# Mutating a minibinder against a YbaB/EbfC family protein

The target is a YbaB/EbfC family nucleoid-associated protein from Glycomyces, possibly just one domain of it.

Target sequence: MSEDSAEEMRGKAKAIERIAVELRAEAISEGGAVRVVAGAADSIWELDLRLNAFELSGVELGELIVETIKDANRKAGAEMAEQAGQIMGREISPESFDGTPERIEREEEQR

The site combines a strand, including the target's L47, D48 and L49, with helical residues such as F54, L61, I65 and I69. The 63-residue binder pairs its own strand with the target's and brings three helices alongside.

Starting binder: SSRAENIEEAMEVLLEYYKEKFGPKKPEGINIKLTPEEVEEIKKSPEAATKIIFKHLEKLLKN

This is the structural model for those sequences.
Amino acid sequence: MSEDSAEEMRGKAKAIERIAVELRAEAISEGGAVRVVAGAADSIWELDLRLNAFELSGVELGELIVETIKDANRKAGAEMAEQAGQIMGREISPESFDGTPERIEREEEQR
Amino acid sequence: SSRAENIEEAMEVLLEYYKEKFGPKKPEGINIKLTPEEVEEIKKSPEAATKIIFKHLEKLLKN
Repeated sequence: MSEDSAEEMRGKAKAIERIAVELRAEAISEGGAVRVVAGAADSIWELDLRLNAFELSGVELGELIVETIKDANRKAGAEMAEQAGQIMGREISPESFDGTPERIEREEEQR
Repeated sequence: SSRAENIEEAMEVLLEYYKEKFGPKKPEGINIKLTPEEVEEIKKSPEAATKIIFKHLEKLLKN
């Protein structure tokens, strides 16, 4: 029945949405100076500067922060694609989650 | 502007100051909370990241 198929798809969409809300990925720079925790849609939840970060120049620290943020976002996108692919039963590209989770339910709740 | 030219030098002074002041008490370092707007700005360039981090460190010094 088309109603049962729609219910199955809505269930999968809700599962993907829950993972996207809860997903966190961590990147740590070489030497441990910068630690970033990212979530879905290029969100950043934590930025930690370890004590050895204070031995860097301002330019070096700025470069390291940008690189570490990009690494964390990349890891979050890859993990989201892997978990969403398991739910859907097929491979999903990490680019599908670069910047914004793609969900029909998101439009209904986030406007 | 002299403010923009001096920010990297001021950043190095602030970094050394925080290392001296917080090293014995907070070996884990500090946590910085960024707004979504700051996150987008930081990604534009290392210079933008330096300015935003400097603002956060300067605010901590005032308290």

All structures and outcomes here are computed, and none has been confirmed by experiment. Each trial mutates the reference, the best binder so far, which at first is the starting sequence.

## Trial 1

What does K59->E do, reversing a charge on the binder's third helix that has no steady target contact?

Result: The complex is predicted to be about as stable as before, so the reference stays. E59 finds no lasting partner either, which probably explains why the charge matters little.

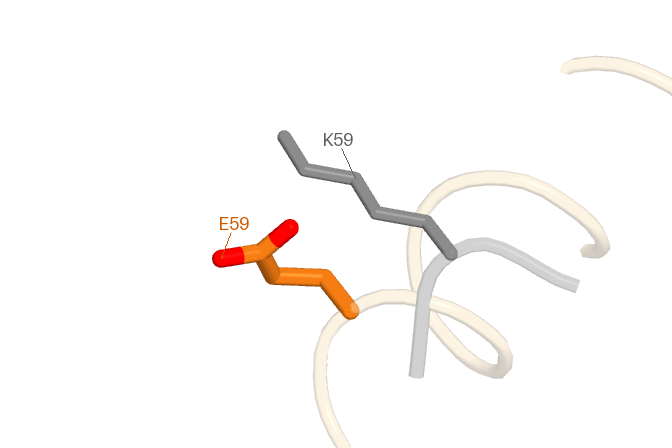
K59->E has no target residue near enough to draw; close-ups show old side chains in gray, new ones in orange and target residues in blue. In every panel, a dashed line is a polar contact in that particular model; the text counts only contacts that most of the models share.

## Trial 2

The binder's E12, in the first helix, also lacks a steady contact. What follows from E12->R?

Result: Predicted stability is essentially unchanged, and the mutation is dropped. R12 stays free of lasting contacts, though the binder's N31 now packs against target D48.

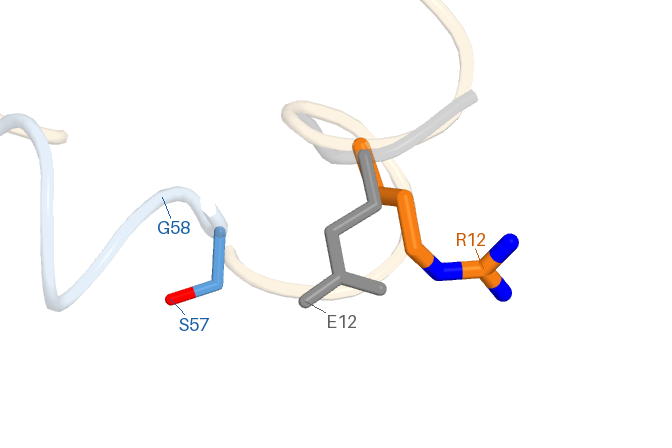
E12->R with target S57 and G58.

## Trial 3

In the binder's second helix, K43 rests against target I69. How does K43->M fare?

Result: It is predicted to stabilize the complex and joins the reference. M43 touches both I69 and K70 on the target. An uncharged, flexible side chain likely suits the isoleucine and avoids placing one positive charge beside another.

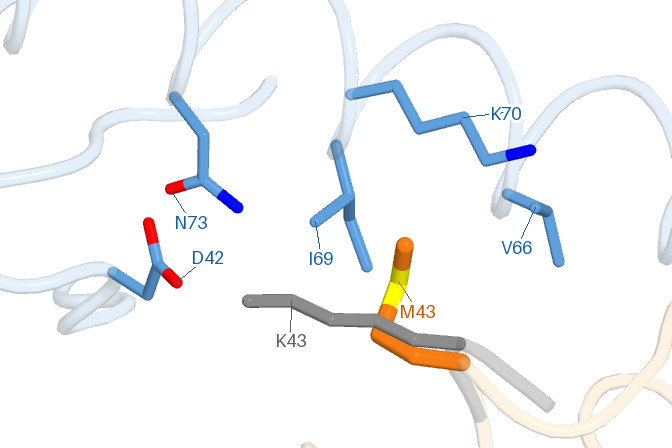
K43->M with target D42, V66, I69, K70 and N73.

## Trial 4

The binder's L15 and Y18 contact target F54, M43 contacts target I69 and K70, and I53 contacts target I65. What happens with L15->F, Y18->S, M43->A and I53->K?

Result: The set is predicted to destabilize the complex greatly and is discarded. No reliable binding arrangement emerges. Shrinking two contact residues and putting a charge against target I65 could each contribute.

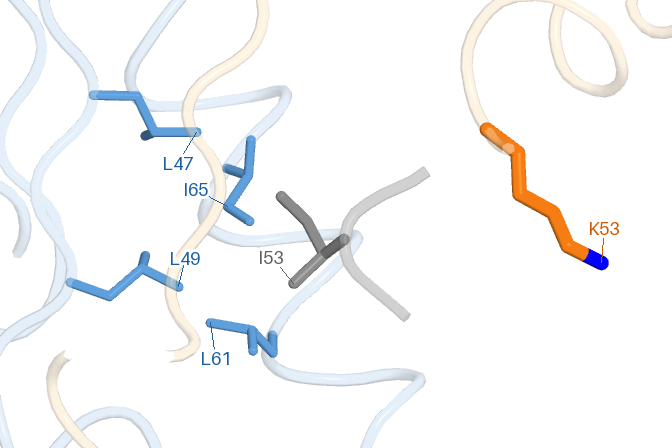
I53->K, overlaid on the reference pose, with target L47, L49, L61 and I65.

## Trial 5

Does L34->I matter, at a binder loop position that leans on target L47?

Result: The prediction is close to neutral, so L34 remains. I34 keeps the same contact, suggesting that either hydrophobic shape fits. A salt bridge appears between binder K19 and target E55, without evident benefit.

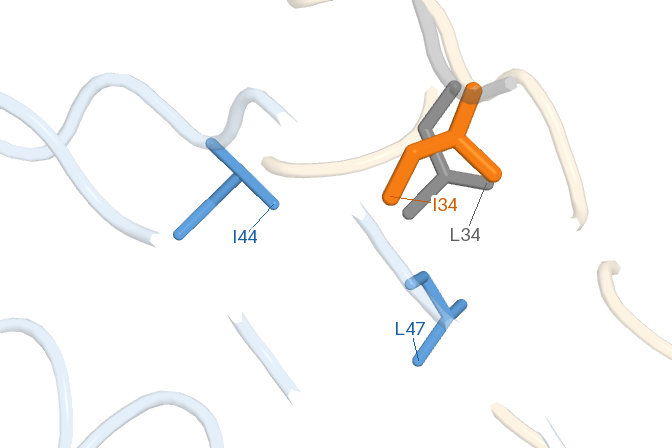
L34->I with target I44 and L47.

## Trial 6

The binder's K33 grazes target W45, M43 meets target I69 and K70, and A49 and T50 sit against target G62 and G58, with T50 hydrogen-bonding to the G58 backbone. What comes of K33->I, M43->F, A49->Q and T50->W?

Result: Strong destabilization is predicted, and none is kept. The binder cannot be placed with confidence. Larger side chains at 43, 49 and 50 may together crowd the target helix.

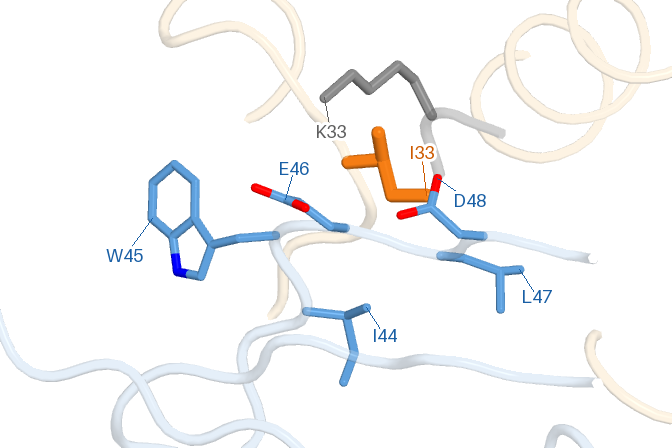
K33->I with target I44, W45, E46, L47 and D48.

## Trial 7

What about K19->R with I53->K, where the binder's K19 touches target F54 and I53 touches target I65?

Result: This pair is predicted to destabilize the complex severely, leaving the reference in place. Again there is no trustworthy pose. I53->K, shared with trial 4, is the likelier cause because it puts a charge on a hydrophobic patch, although it is never tested alone.

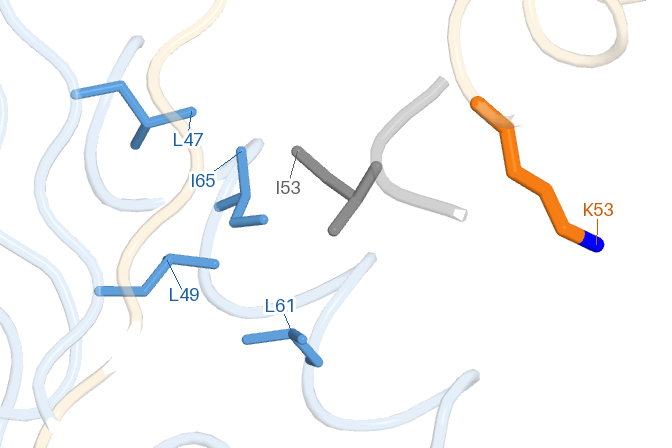
I53->K, superimposed on the reference pose, with target L47, L49, L61 and I65.

## Trial 8

The binder's L15 and Y18 lie on target F54, G29 skims target L49, R50 and L51, and T50 packs and hydrogen-bonds at target G58. How do L15->K, Y18->R, G29->S and T50->M perform?

Result: Together they are predicted to stabilize the complex, and all enter the reference. K15 and R18 still cover target F54, probably with their hydrocarbon stems, and R18 adds target L51. S29 meets target R50, while M50 trades the hydrogen bond for packing on target L61 and G62. The binder's E8 gains a hydrogen bond to the target's V59 backbone, and A49 loosens from target G62. Broader packing may explain the gain, but no mutation can be singled out.

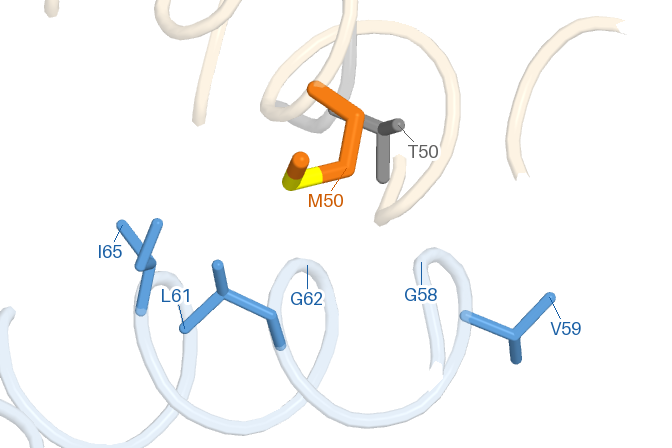
T50->M with target G58, V59, L61, G62 and I65.

## Trial 9

The binder's E8 touches target S57 and hydrogen-bonds to the G58 and V59 backbone. M11 covers target F54, G58 and L61, L14 meets target F54, and I32 pairs with target L47 and packs on L47 and L49. What do E8->D, M11->V, L14->K and I32->L do?

Result: They are predicted to destabilize the complex and are set aside. D8, V11 and K14 lose steady contact, and binder K15 and R18 leave target F54. L32 keeps the backbone pairing but loses target L49. The shorter residues at 8 and 11 plausibly cannot reach across.

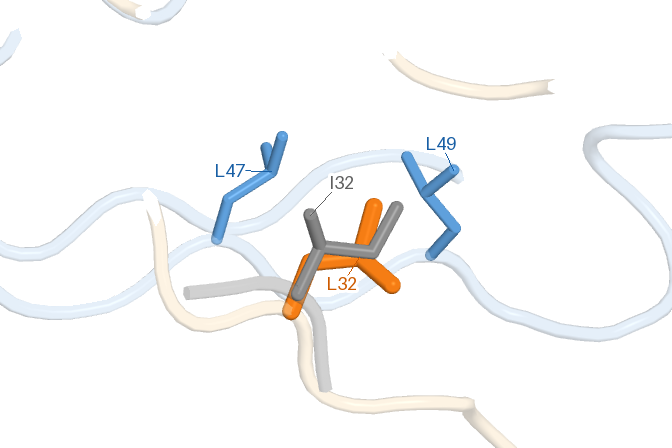
I32->L with target L47 and L49.

## Trial 10

The binder's K26 touches target L51, I32 pairs with the target strand, P46 lies on target G62 and E63, and L57 meets target F54. What is the effect of K26->A, I32->N, P46->M and L57->E?

Result: A large loss of stability is predicted, so the reference holds. No dependable pose is found. Polar residues at 32 and 57 are probably poor partners for hydrophobic target side chains.

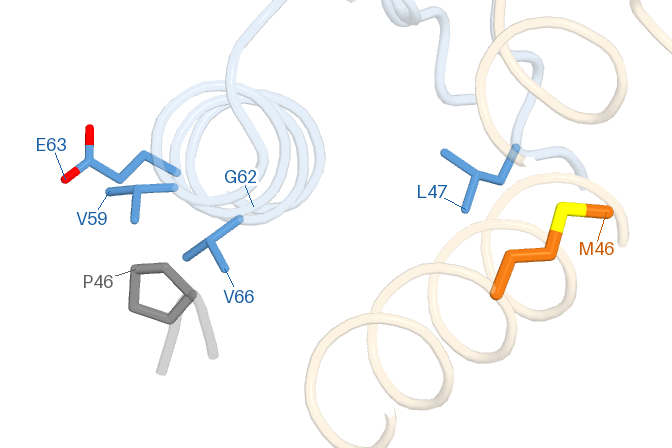
P46->M, overlaid on the reference pose, with target L47, V59, G62, E63 and V66.

## Trial 11

The binder's I7 contacts target G58, E28 brushes target R50 and L51, N31 hydrogen-bonds to target D48, and P46 contacts target G62 and E63. How do I7->W, E28->R, N31->I and P46->M turn out?

Result: The combination is predicted to destabilize the complex sharply and is not retained. Its placement is uncertain. Isoleucine cannot supply N31's side-chain hydrogen bond, and bulk opposite the target's glycines may also hurt.

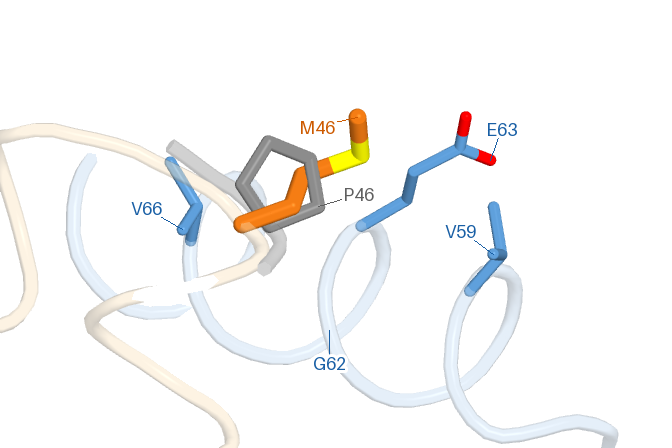
P46->M with target V59, G62, E63 and V66.

## Trial 12

The binder's K15 and R18 meet target F54, R18 and K26 meet target L51, and A49 only grazes target G62 and V66. What follows from K15->R, R18->H, K26->F and A49->V?

Result: The complex is predicted to be far less stable, and all are dropped. Yet R15 hydrogen-bonds to the backbone of target F54 and L56, F26 holds target L51, and V49 packs against target G62 and I65. H18 loses target L51, and binder M11 and L14 lose target L61 and F54, respectively. These mixed changes do not readily explain so large a decline.

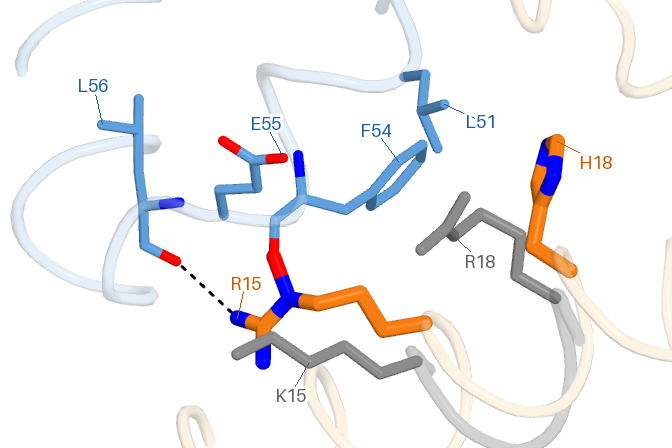
K15->R and R18->H with target L51, F54, E55 and L56.

## Trial 13

The binder's loop residue K26 rests on target L51, while I52 in the third helix has no steady contact. What do K26->P and I52->V bring?

Result: The pair is predicted to stabilize the complex and becomes part of the reference. P26 keeps target L51, V52 remains out of contact, and binder R18 lets go of L51. Proline may stiffen the loop, but the contacts themselves offer no explanation.

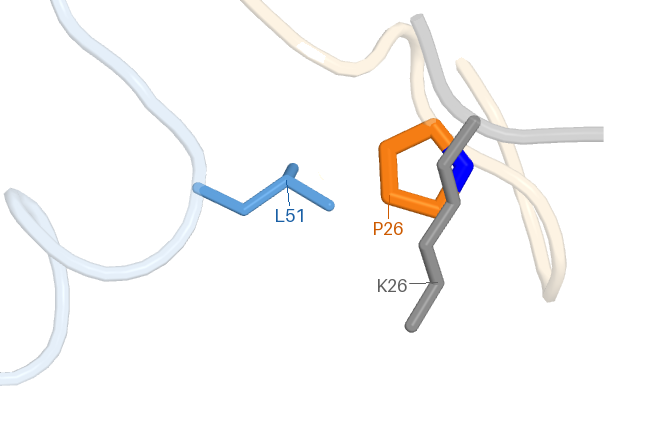
K26->P with target L51.

## Trial 14

The binder's K15 now only brushes target F54, as P27 does target L51, S45 target V66, and A49 target G62 and V66. What happens with K15->R, P27->L, S45->A and A49->G?

Result: Destabilization is predicted, so the reference is unchanged. R15 again hydrogen-bonds to the backbone of target F54 and L56. Binder L27 and R18 take up target L51 as P26 leaves it, and A45 and G49 make no steady contact. Losing a proline and placing glycine in a helix may make the binder too flexible.

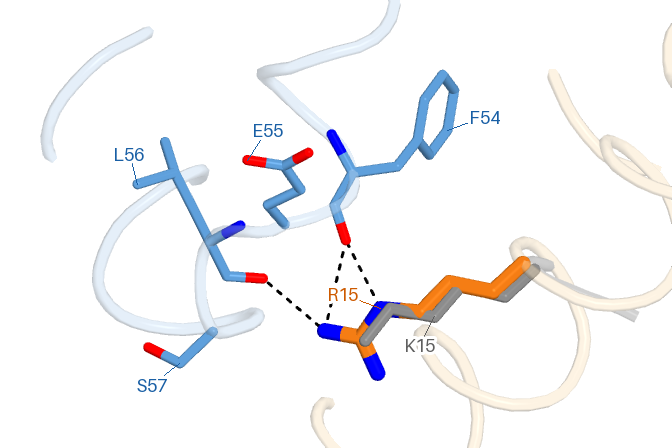
K15->R with target F54, E55, L56 and S57.

## Trial 15

The binder's helical residues E38, F54 and K55 have no steady target contact, and S45 in a loop just reaches target V66. How do E38->D, S45->G, F54->I and K55->E fare?

Result: They are predicted to stabilize the complex and are carried forward. None gains a contact, though binder M50 now also packs against target G58. The benefit may be indirect, through how the third helix sits.

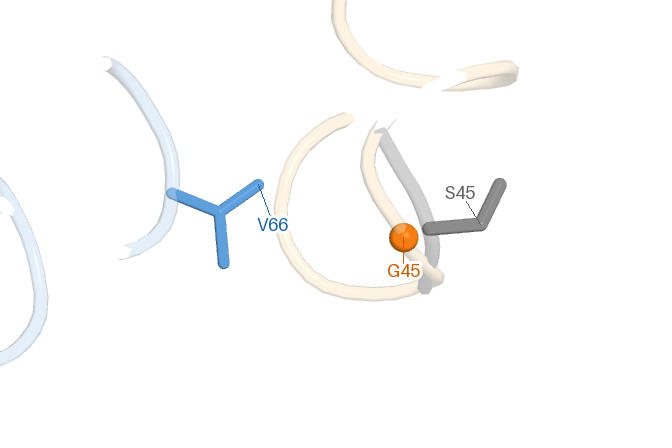
S45->G with target V66.

## Trial 16

The binder's I7 touches target G58, and E8 hydrogen-bonds to the target's G58 and V59 backbone. R18 and I30 cover target F54, with I30 also pairing with target L49. What comes of I7->L, E8->L, R18->K and I30->R?

Result: These mutations are predicted to destabilize the complex greatly and are rejected. L7 shifts to target V59, K18 shifts to target L51, and L8 loses contact. R30 keeps its backbone pairing, but binder positions 15, 18 and 30 all leave target F54. Uncovering that ring and losing E8's hydrogen bonds likely account for much of the decline.

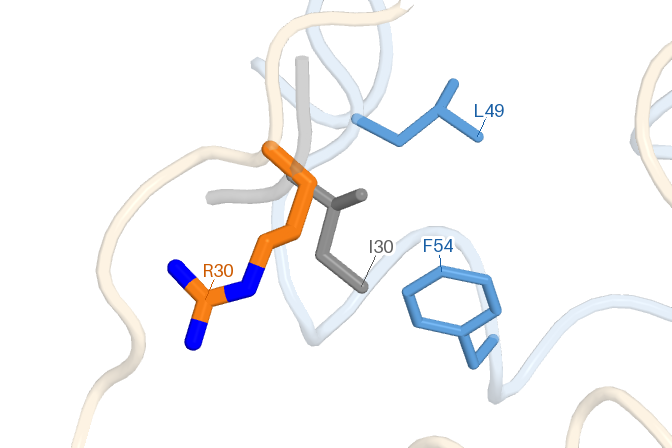
I30->R with target L49 and F54.

## Trial 17

The binder's M11 meets target F54 and G58, R18 meets target F54, E28 pairs with the target's L51 backbone, and P46 lies on target G62 and E63. What do M11->L, R18->F, E28->Y and P46->R do?

Result: Predicted stability falls steeply, and the reference stands. F18 and Y28 keep the old contacts, while R46 adds target V59 and a salt bridge to target E63. However, binder positions 7 and 11 lose target G58, and binder L57 loses target L49. The salt bridge apparently cannot offset the looser fit.

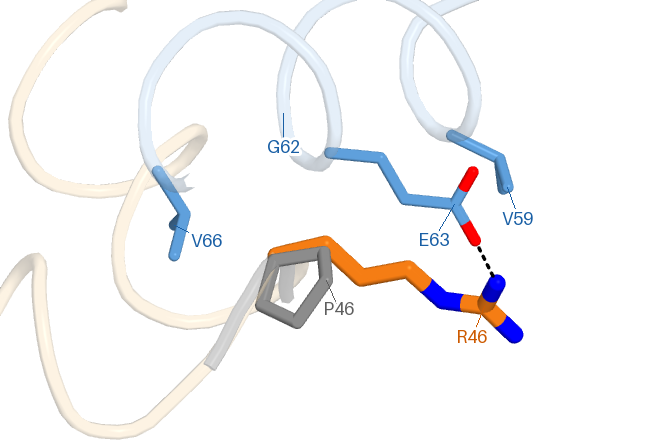
P46->R with target V59, G62, E63 and V66.

## What does this target want from a binder?

The best design comes from trial 15 and also carries the mutations of trials 3, 8 and 13. It is predicted to form a much more stable complex than the starting binder, with a confidently modelled interface.

Final binder: SSRAENIEEAMEVLKEYRKEKFGPKPPESINIKLTPEDVEEIMKGPEAAMKVIIEHLEKLLKN

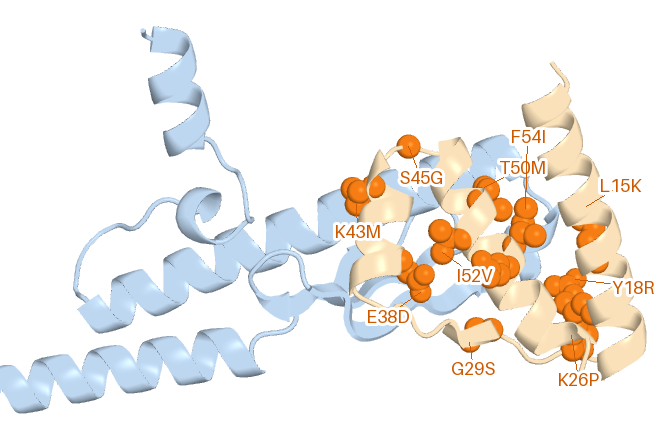
The final complex, with the target in pale blue, the binder in pale orange and side chains that differ from the start as orange spheres.

The predictions favor a binder strand whose backbone pairs with target L51, L49 and L47 through positions 28, 30 and 32, with N31 hydrogen-bonding to target D48. They favor hydrophobic side chains at 30, 32 and 34, and coverage of target F54 by M11, I30, L57 and the long stems of K15 and R18.

Along the target helix, the favored binder residues are I7 and E8 at its start, compact P46 against G62, flexible M50 against L61, and hydrophobic I53 against I65. M43, facing target I69 and K70, is the only gain traced to a single mutation.

The cautions come from combined mutations and are less certain. The predictions disfavor charged or polar residues at binder positions 30, 32, 53 and 57, shorter side chains at 8 and 11, and replacing P46 with a long residue. A new hydrogen bond or salt bridge does not appear to repay lost hydrophobic packing.